# A minibinder against the strands of ribosomal protein bL21

Let's begin with a methionine. Its flexible, sulfur-containing side chain lies among valines on the strands of our target, bL21, a protein of the bacterial large ribosomal subunit.

Here is the target: MYAIVKTGGKQFKAAKDDVIIVEKIDGEKGDTVTLNEVVMVCDDKGVKVGSPFVKGAQVEATIVRQGKAKKINAFNYKPKKNIRKRWGHRQPQTHLRIVSVSGGK

And here is our starting minibinder, 89 residues long: SLPAEFRRLHRQFKEAARDHPGAKRLAELMEEAFQSIMNEEPEATTRRRMGKTADLAAELDLSERARRLAHRIMEVMIDMYFGPYSHHQ

Predicted structure:
């Protein structure tokens, strides 16, 4: 059983025990996060596709790490200094372990 | 390849569900959703077509074999559309 969830403007496949790396969600390691924007759910009995989200479906997750995206090293590429400074900024990220996927109605 | 697997399963579905009164329409919806993915049509259109396909598959009282083929077809389309290299982002 898995779901496709939308968070931070992006979509992720979520099955129990997966770790997904999403845009920062406030909280500490060990906190529970509920993802309600479930685009679809697939199990062995059928598929539900949301319009835009599957009613009653949700994904529960635990924060396992708060951190920043790895820096993309582009020093072999020097178009302009100001562009490089903006490029070097690392986006805050949250690592979530999927605890459960709820299939909705 | 995933598109080739869709075509194989789609043919098998049409054979397995030949006698079911709604099977022709379901096979047509499967093809429409598949083409939306392959042609990179707008996300809203593709999701609507996949949703209509899933809804009709759930509504029809398909034989066990036809039901499993329809489910497998949906899984293939999900992997095509939401997989690591999808274009829907």
């Amino acid at each position: 059983m898995y779901a496709i969830v939308k968070t931070g403007g992006k979509q992720f496949k979520a099955a129990k025990d997966d770790v997904i790396i999403v845009e920062k969600i406030d909280g500490e390691k060990g906190d529970t996060v509920t993802l309600n924007e479930v685009v679809m759910v697939c199990d062995d009995k059928g598929v539900k596709v949301g319009s835009p989200f599957v009613k009653g479906a949700q994904v529960e997750a635990t924060i396992v790490r708060q951190g920043k995206a790895k820096k993309i090293n582009a020093f072999n590429y020097k178009p302009k200094k100001n562009i490089r400074k903006r490029w070097g900024h690392r986006q805050p990220q949250t690592h979530l372990r999927i605890v459960s996927v709820s299939g909705g109605k | 390849s995933l598109p080739a697997e869709f075509r194989r399963l789609h043919r098998q579905f049409k054979e397995a569900a030949r006698d079911h009164p709604g099977a022709k329409r379901l096979a047509e919806l499967m093809e429409e959703a598949f083409q939306s993915i392959m042609n990179e049509e707008p996300e809203a259109t593709t999701r609507r077509r996949m949703g209509k396909t899933a809804d009709l598959a759930a509504e029809l009282d398909l034989s066990e074999r036809a039901r499993r083929l329809a489910h497998r077809i949906m899984e293939v389309m999900i992997d095509m559309y939401f997989g690591p290299y999808s274009h829907h982002q």

Nobody has measured binding here; every structure and outcome you will meet is computed.

That methionine is the target's M40, and the binder approaches it with helices 3 and 4. From helix 4, I78 and F82 rest against it. From helix 3, R47 and A54 lie on the target's V39 and V47, respectively. Each candidate is made from the best design so far, which I'll call the working design, and is compared with it.

## Helix 3 and the outskirts of the interface

The M50T variant of the binder is predicted to lose much of its affinity. M50, on helix 3, only grazes the target's V49, yet with threonine there is no reliable placement of the binder. So faint a contact hardly explains this. Perhaps a short, branched, polar side chain supports the helix and its packing poorly.

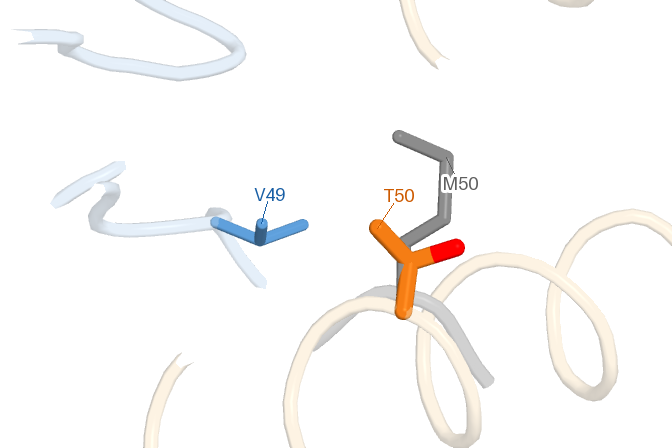
Binder change M50T beside target V49, with the old side chain gray, the new one orange and the target's residues blue. Only one of the repeated predictions is pictured each time, with dashes for its possible hydrogen bonds; the text counts only contacts that most of the models share.

With I37L, predicted affinity rises, and this becomes the working design. Neither side chain, on helix 2, keeps contact with the target, so the effect is presumably indirect; leucine generally suits a helix better. Elsewhere, the binder's R47 now reaches target M40 and V49 and approaches the positively charged K6, while binder I78 and F82 leave M40.

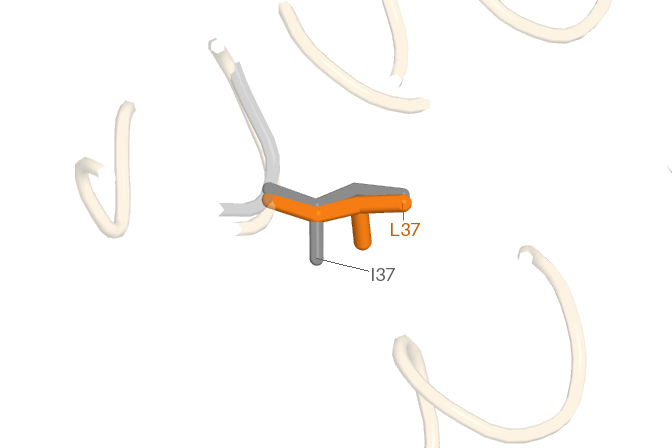
Binder change I37L, with no target residue near enough to draw.

For S86E, the modelled effect on binding is essentially nil, and we keep serine. This position, late in helix 4, holds no lasting contact with either residue. Binder I78 trades target Y2 for M40, and binder R47 leaves target V39, apparently to no net effect.

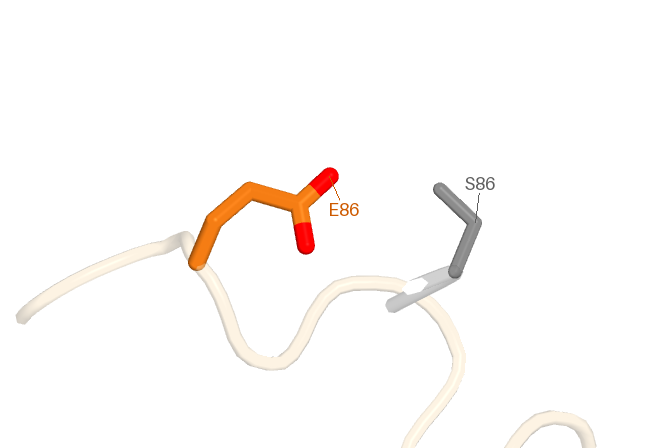
Binder change S86E, with the old binder overlaid on the new pose and no target residue within drawing range.

It seems from the prediction that the H87N variant binds about as strongly as the working design, which stays as it is. Like its neighbor, position 87 has no settled partner on the target before or after.

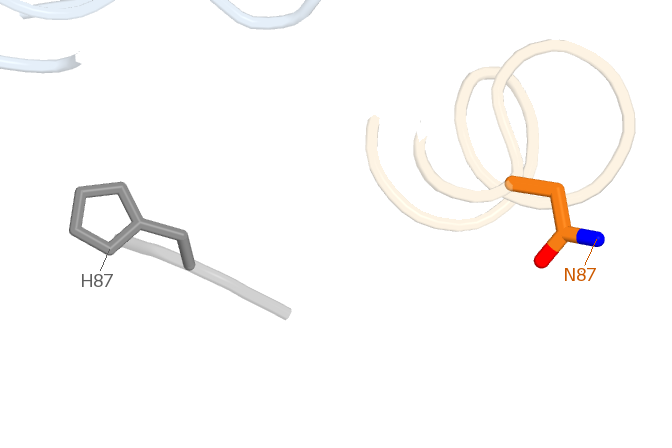
Binder change H87N, with the old binder overlaid on the new pose and no target residue close enough to show.

## Across the face of helices 3 and 4

The candidate combining M50Q, A54V and H71V suffers a large loss of predicted affinity. In the working design, M50 rests on target M40, A54 on target V47, and H71 hydrogen-bonds to the backbone of target D43. Afterwards, no convincing complex forms. Added polarity, added bulk and a lost hydrogen bond are all possible causes, and we can't separate them.

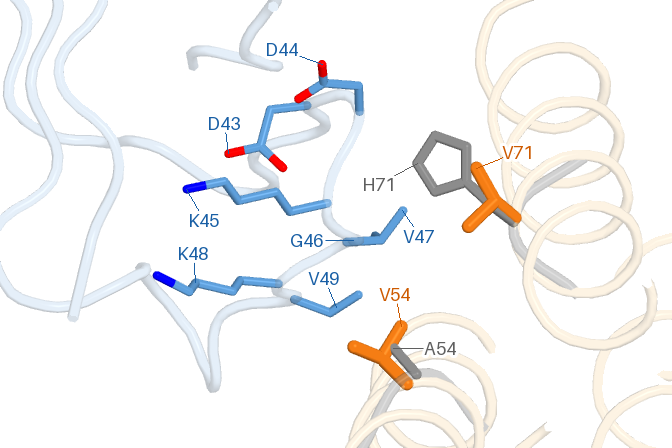
Binder changes H71V and A54V, overlaid on the earlier pose beside target residues D43 through V49.

With H71V, E75D and I78V, all on helix 4, computed affinity falls. V71 lies against target D44 and G46, but its side chain cannot bond to the D43 backbone. D75 gains a hydrogen bond to target Y2, and V78 gives up target C42 while picking up I4 and M40. The new contacts evidently don't compensate, though no single change can be blamed.

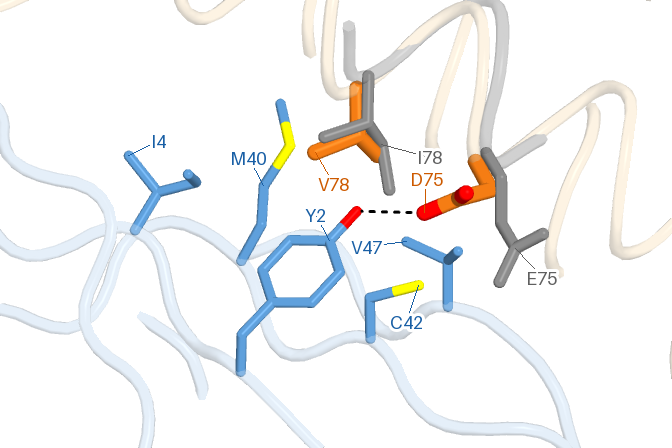
Binder changes I78V and E75D among target Y2, I4, M40, C42 and V47.

For Q12E, Y81F and H87N together, the predicted direction of binding is downward. Binder Y81 lies against target Q11 and M40 and hydrogen-bonds to Q11; phenylalanine, lacking the hydroxyl, holds on to neither. N87 now touches target F12, while binder position 12, on helix 1, stays out of contact. Position 81 is a suspect, but this candidate doesn't isolate it.

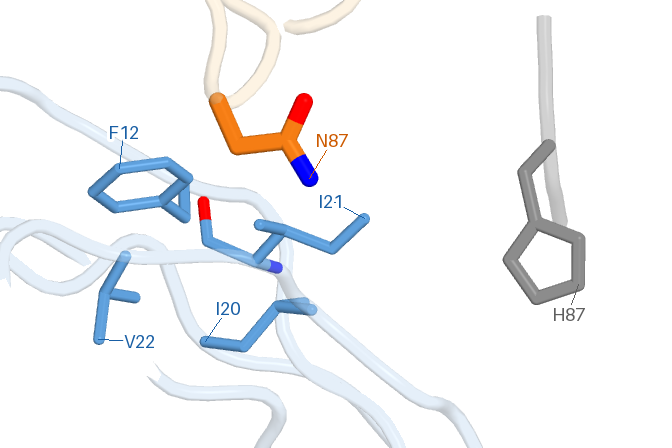
Binder change H87N near target F12, I20, I21 and V22, with the old binder overlaid on the new pose.

The candidate with E40A, T45E and R47Q seems, as modelled, to bind more strongly, and all three changes enter the working design. Binder positions 40, in a loop, and 45, on helix 3, make no regular contact before or after. At 47, arginine holds a positive charge near the target's K6. Neutral glutamine leaves target M40, stays on V39 and V49, and hydrogen-bonds to the backbone of G50 and P52. Trading repulsion for hydrogen bonds is a plausible explanation, although the other changes may contribute. Notice that the gain comes even as binder Y81 loses its hydrogen bond to target Q11.

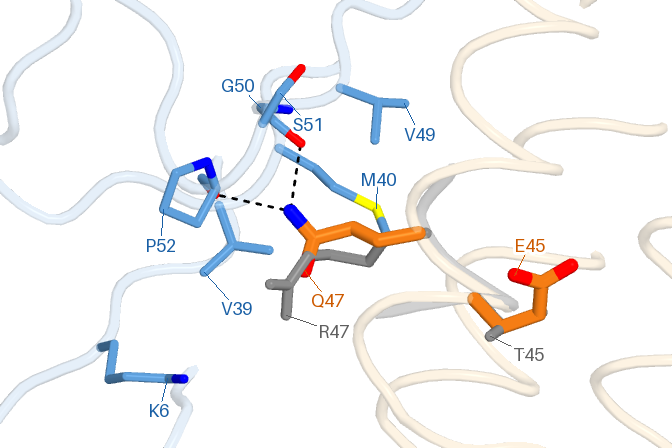
Binder changes R47Q and T45E, with target K6, V39, M40 and V49 through P52.

## Where helix 3 meets the valines

The A54K variant is predicted to lose affinity heavily. Alanine's methyl group sits against the target's V47, and with lysine the binder finds no dependable position. A long, charged side chain probably fits badly in this close, nonpolar spot.

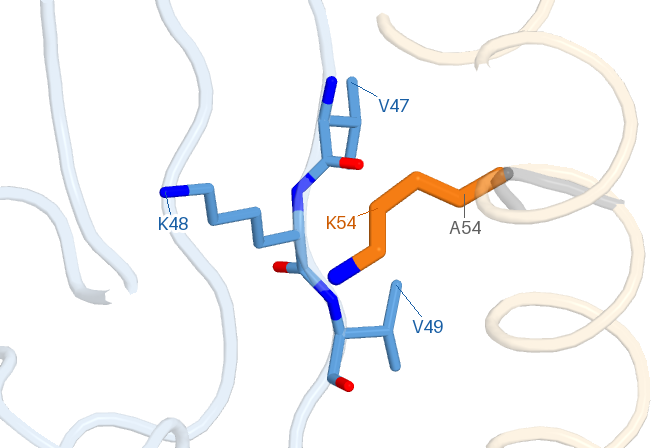
Binder change A54K, overlaid on the earlier pose beside target V47, K48 and V49.

With G51E, expected affinity falls steeply. This glycine, about a helical turn from A54, just brushes the target's V49, and glutamate leaves the complex without a trustworthy arrangement. My inference is that having no side chain here lets helix 3 lie close to the strand.

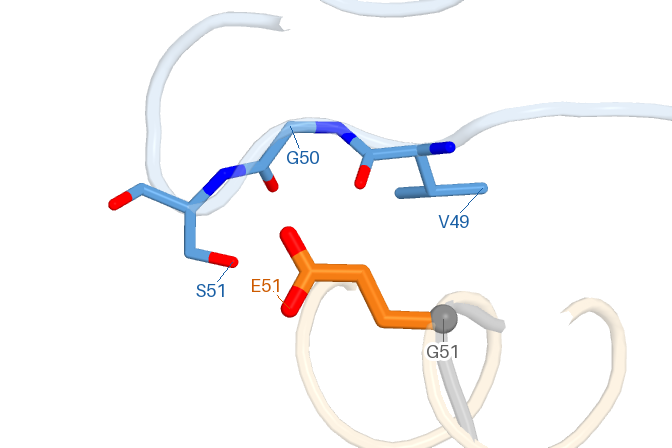
Binder change G51E, overlaid on the earlier pose beside target V49, G50 and S51.

## Helix 4 and its neighbors

For E75I, predicted binding moves downward. Both side chains lie against the target's C42, so the local contact doesn't explain the loss. Further along, binder F82 lets go of target F12 and K13, which may mean that isoleucine alters how the helix sits.

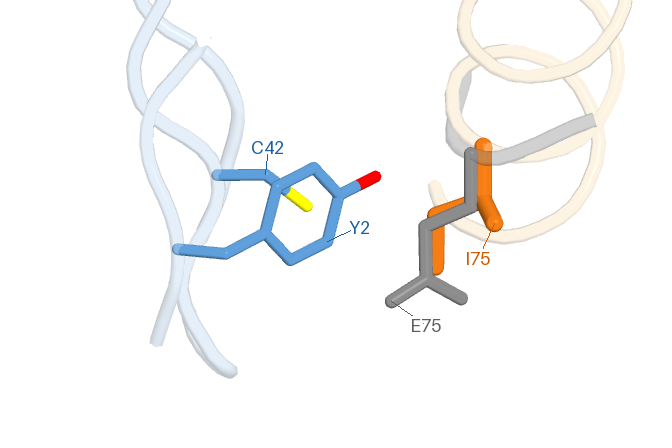
Binder change E75I beside target Y2 and C42.

It seems from the modelling that the candidate with Q47R, A54V and F82R binds far less strongly than the working design. No credible complex emerges, so we can only reason from the old contacts. Arginine returns near target K6, valine adds bulk against target V47, and another arginine replaces a ring lying on target I4, Q11, F12 and the positively charged K13. Any of these could hurt.

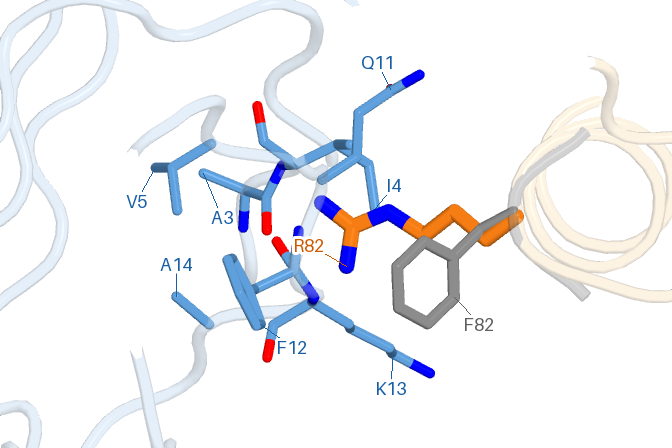
Binder change F82R, overlaid on the earlier pose near target residues including I4, Q11, F12 and K13.

The E75D variant loses a great deal of predicted affinity. Aspartate keeps the charge but is one carbon shorter. It hydrogen-bonds to target Y2, while both it and binder I78 lose their packing against target C42. Glutamate's reach may matter more than that new bond. The earlier candidate containing E75D kept position 75 on C42 and suffered less, though in a different background.

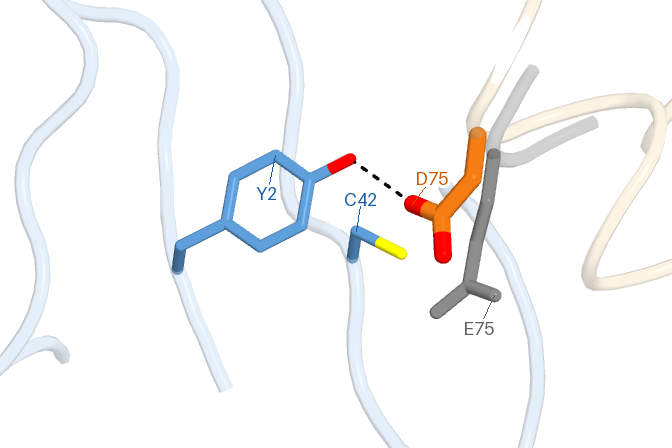
Binder change E75D beside target Y2 and C42.

With F82L, modelled affinity rises, and we carry the leucine into the working design. It gives up target F12 but stays on I4, Q11 and K13, and binder Y81 regains its hydrogen bond to Q11. A smaller hydrophobic side chain may let this end of the helix settle more comfortably.

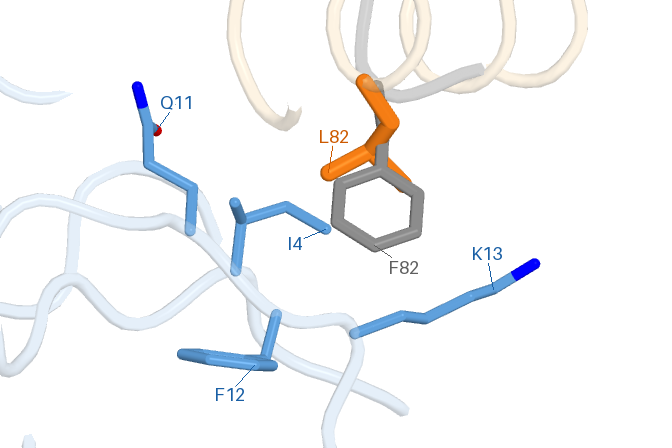
Binder change F82L among target I4, Q11, F12 and K13.

For E75P, the prediction points to weaker binding. Where glutamate rests on target C42, proline only skims it and Y2, and binder I78 loses C42 as well. Proline cannot donate a backbone hydrogen bond, so it may distort helix 4.

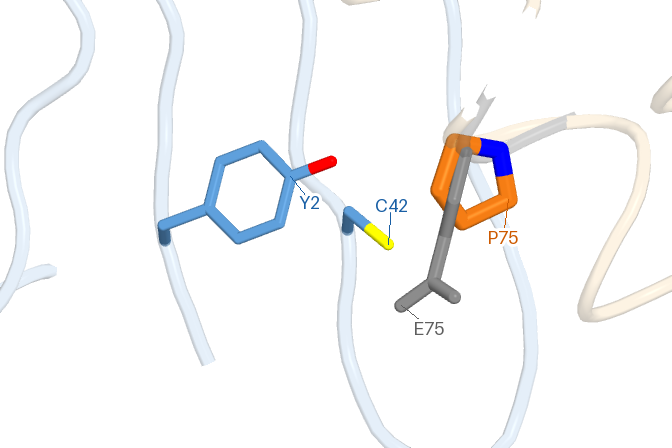
Binder change E75P beside target Y2 and C42.

The candidate with M50E, A54G and Y81R appears, in the prediction, to bind far more weakly. Binder M50 and Y81 both rest on target M40, and both become charged, while glycine removes the methyl group facing target V47. No reliable bound structure remains. Loss of nonpolar packing is a reasonable guess, but we can't apportion it.

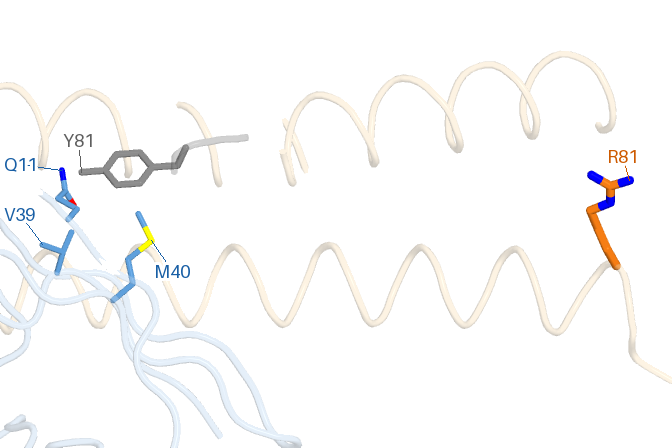
Binder change Y81R, overlaid on the earlier pose beside target Q11, V39 and M40.

The Y81L variant roughly keeps its predicted affinity, and the working design retains tyrosine. Leucine stays on target M40 but gives up V39 and Q11, hydrogen bond included, and binder A54 slips off target V47. This suggests that the hydrogen bond is dispensable when a hydrophobic side chain still covers the methionine.

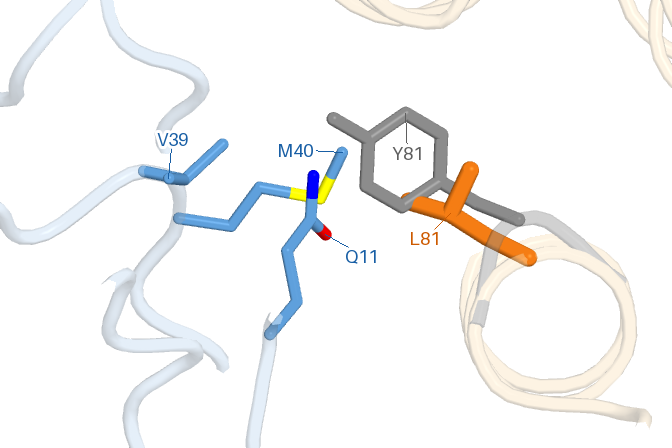
Binder change Y81L beside target Q11, V39 and M40.

With M50E, R67W and Y81F, computed affinity drops sharply, and the binder can no longer be placed with confidence. Beforehand, R67 on helix 4 scarcely reaches target D44, while M50 and Y81 lie on target M40. A charge against that methionine would fit the other losses at position 50, but the bulky tryptophan and the phenylalanine may share the responsibility.

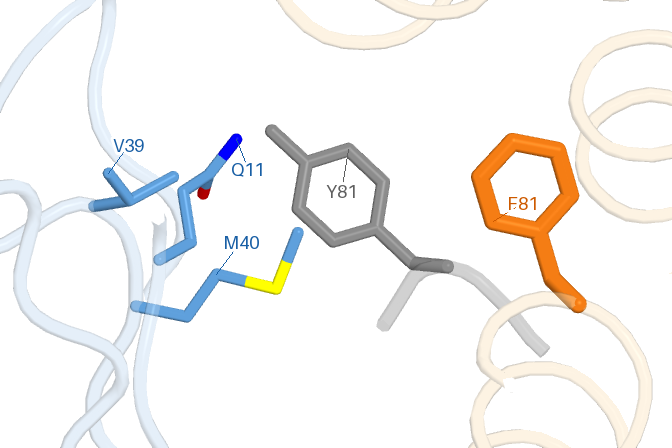
Binder change Y81F, overlaid on the earlier pose beside target Q11, V39 and M40.

## The whole interface

The best design overall carries I37L, E40A, T45E, R47Q and F82L. It is predicted to bind far better than the start, with a confidently modelled interface.

Here is its sequence: SLPAEFRRLHRQFKEAARDHPGAKRLAELMEEAFQSLMNAEPEAETQRRMGKTADLAAELDLSERARRLAHRIMEVMIDMYLGPYSHHQ

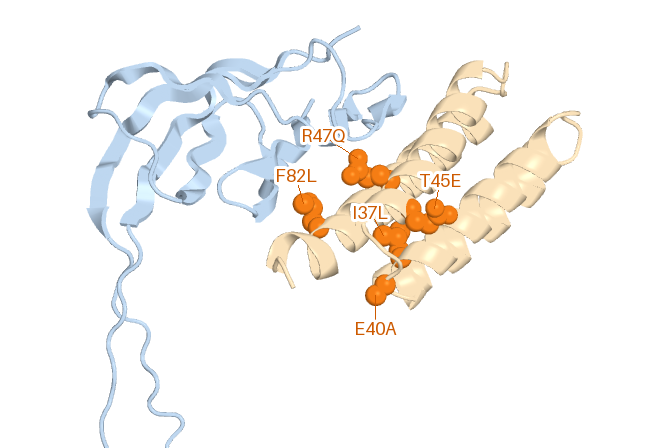
The final complex, with the target pale blue, the binder pale orange and the side chains that differ from the start as orange spheres.

So what does this target want? The predictions favor a nonpolar center, with binder M50, I78 and Y81 around the target's M40, and binder A54, M74 and I78 against its V47. Leucine serves about as well as tyrosine at binder position 81, better than phenylalanine at 82, and better than isoleucine at 37, away from the interface.

Around that center, they favor polar partners. Binder Q47 bonds to the backbone of a target loop, though its benefit is seen only alongside other changes. Glutamate at 75, against target C42, outperforms aspartate, isoleucine and proline. The final model also has binder H71 bonding to the backbone of target D43, and salt bridges from binder E43 and D79 to target K6 and K13, none of them tested alone.

Above all, the predictions favor leaving the close approach of helix 3 undisturbed: keep methionine at 50, glycine at 51 and alanine at 54, and avoid polar or charged replacements there.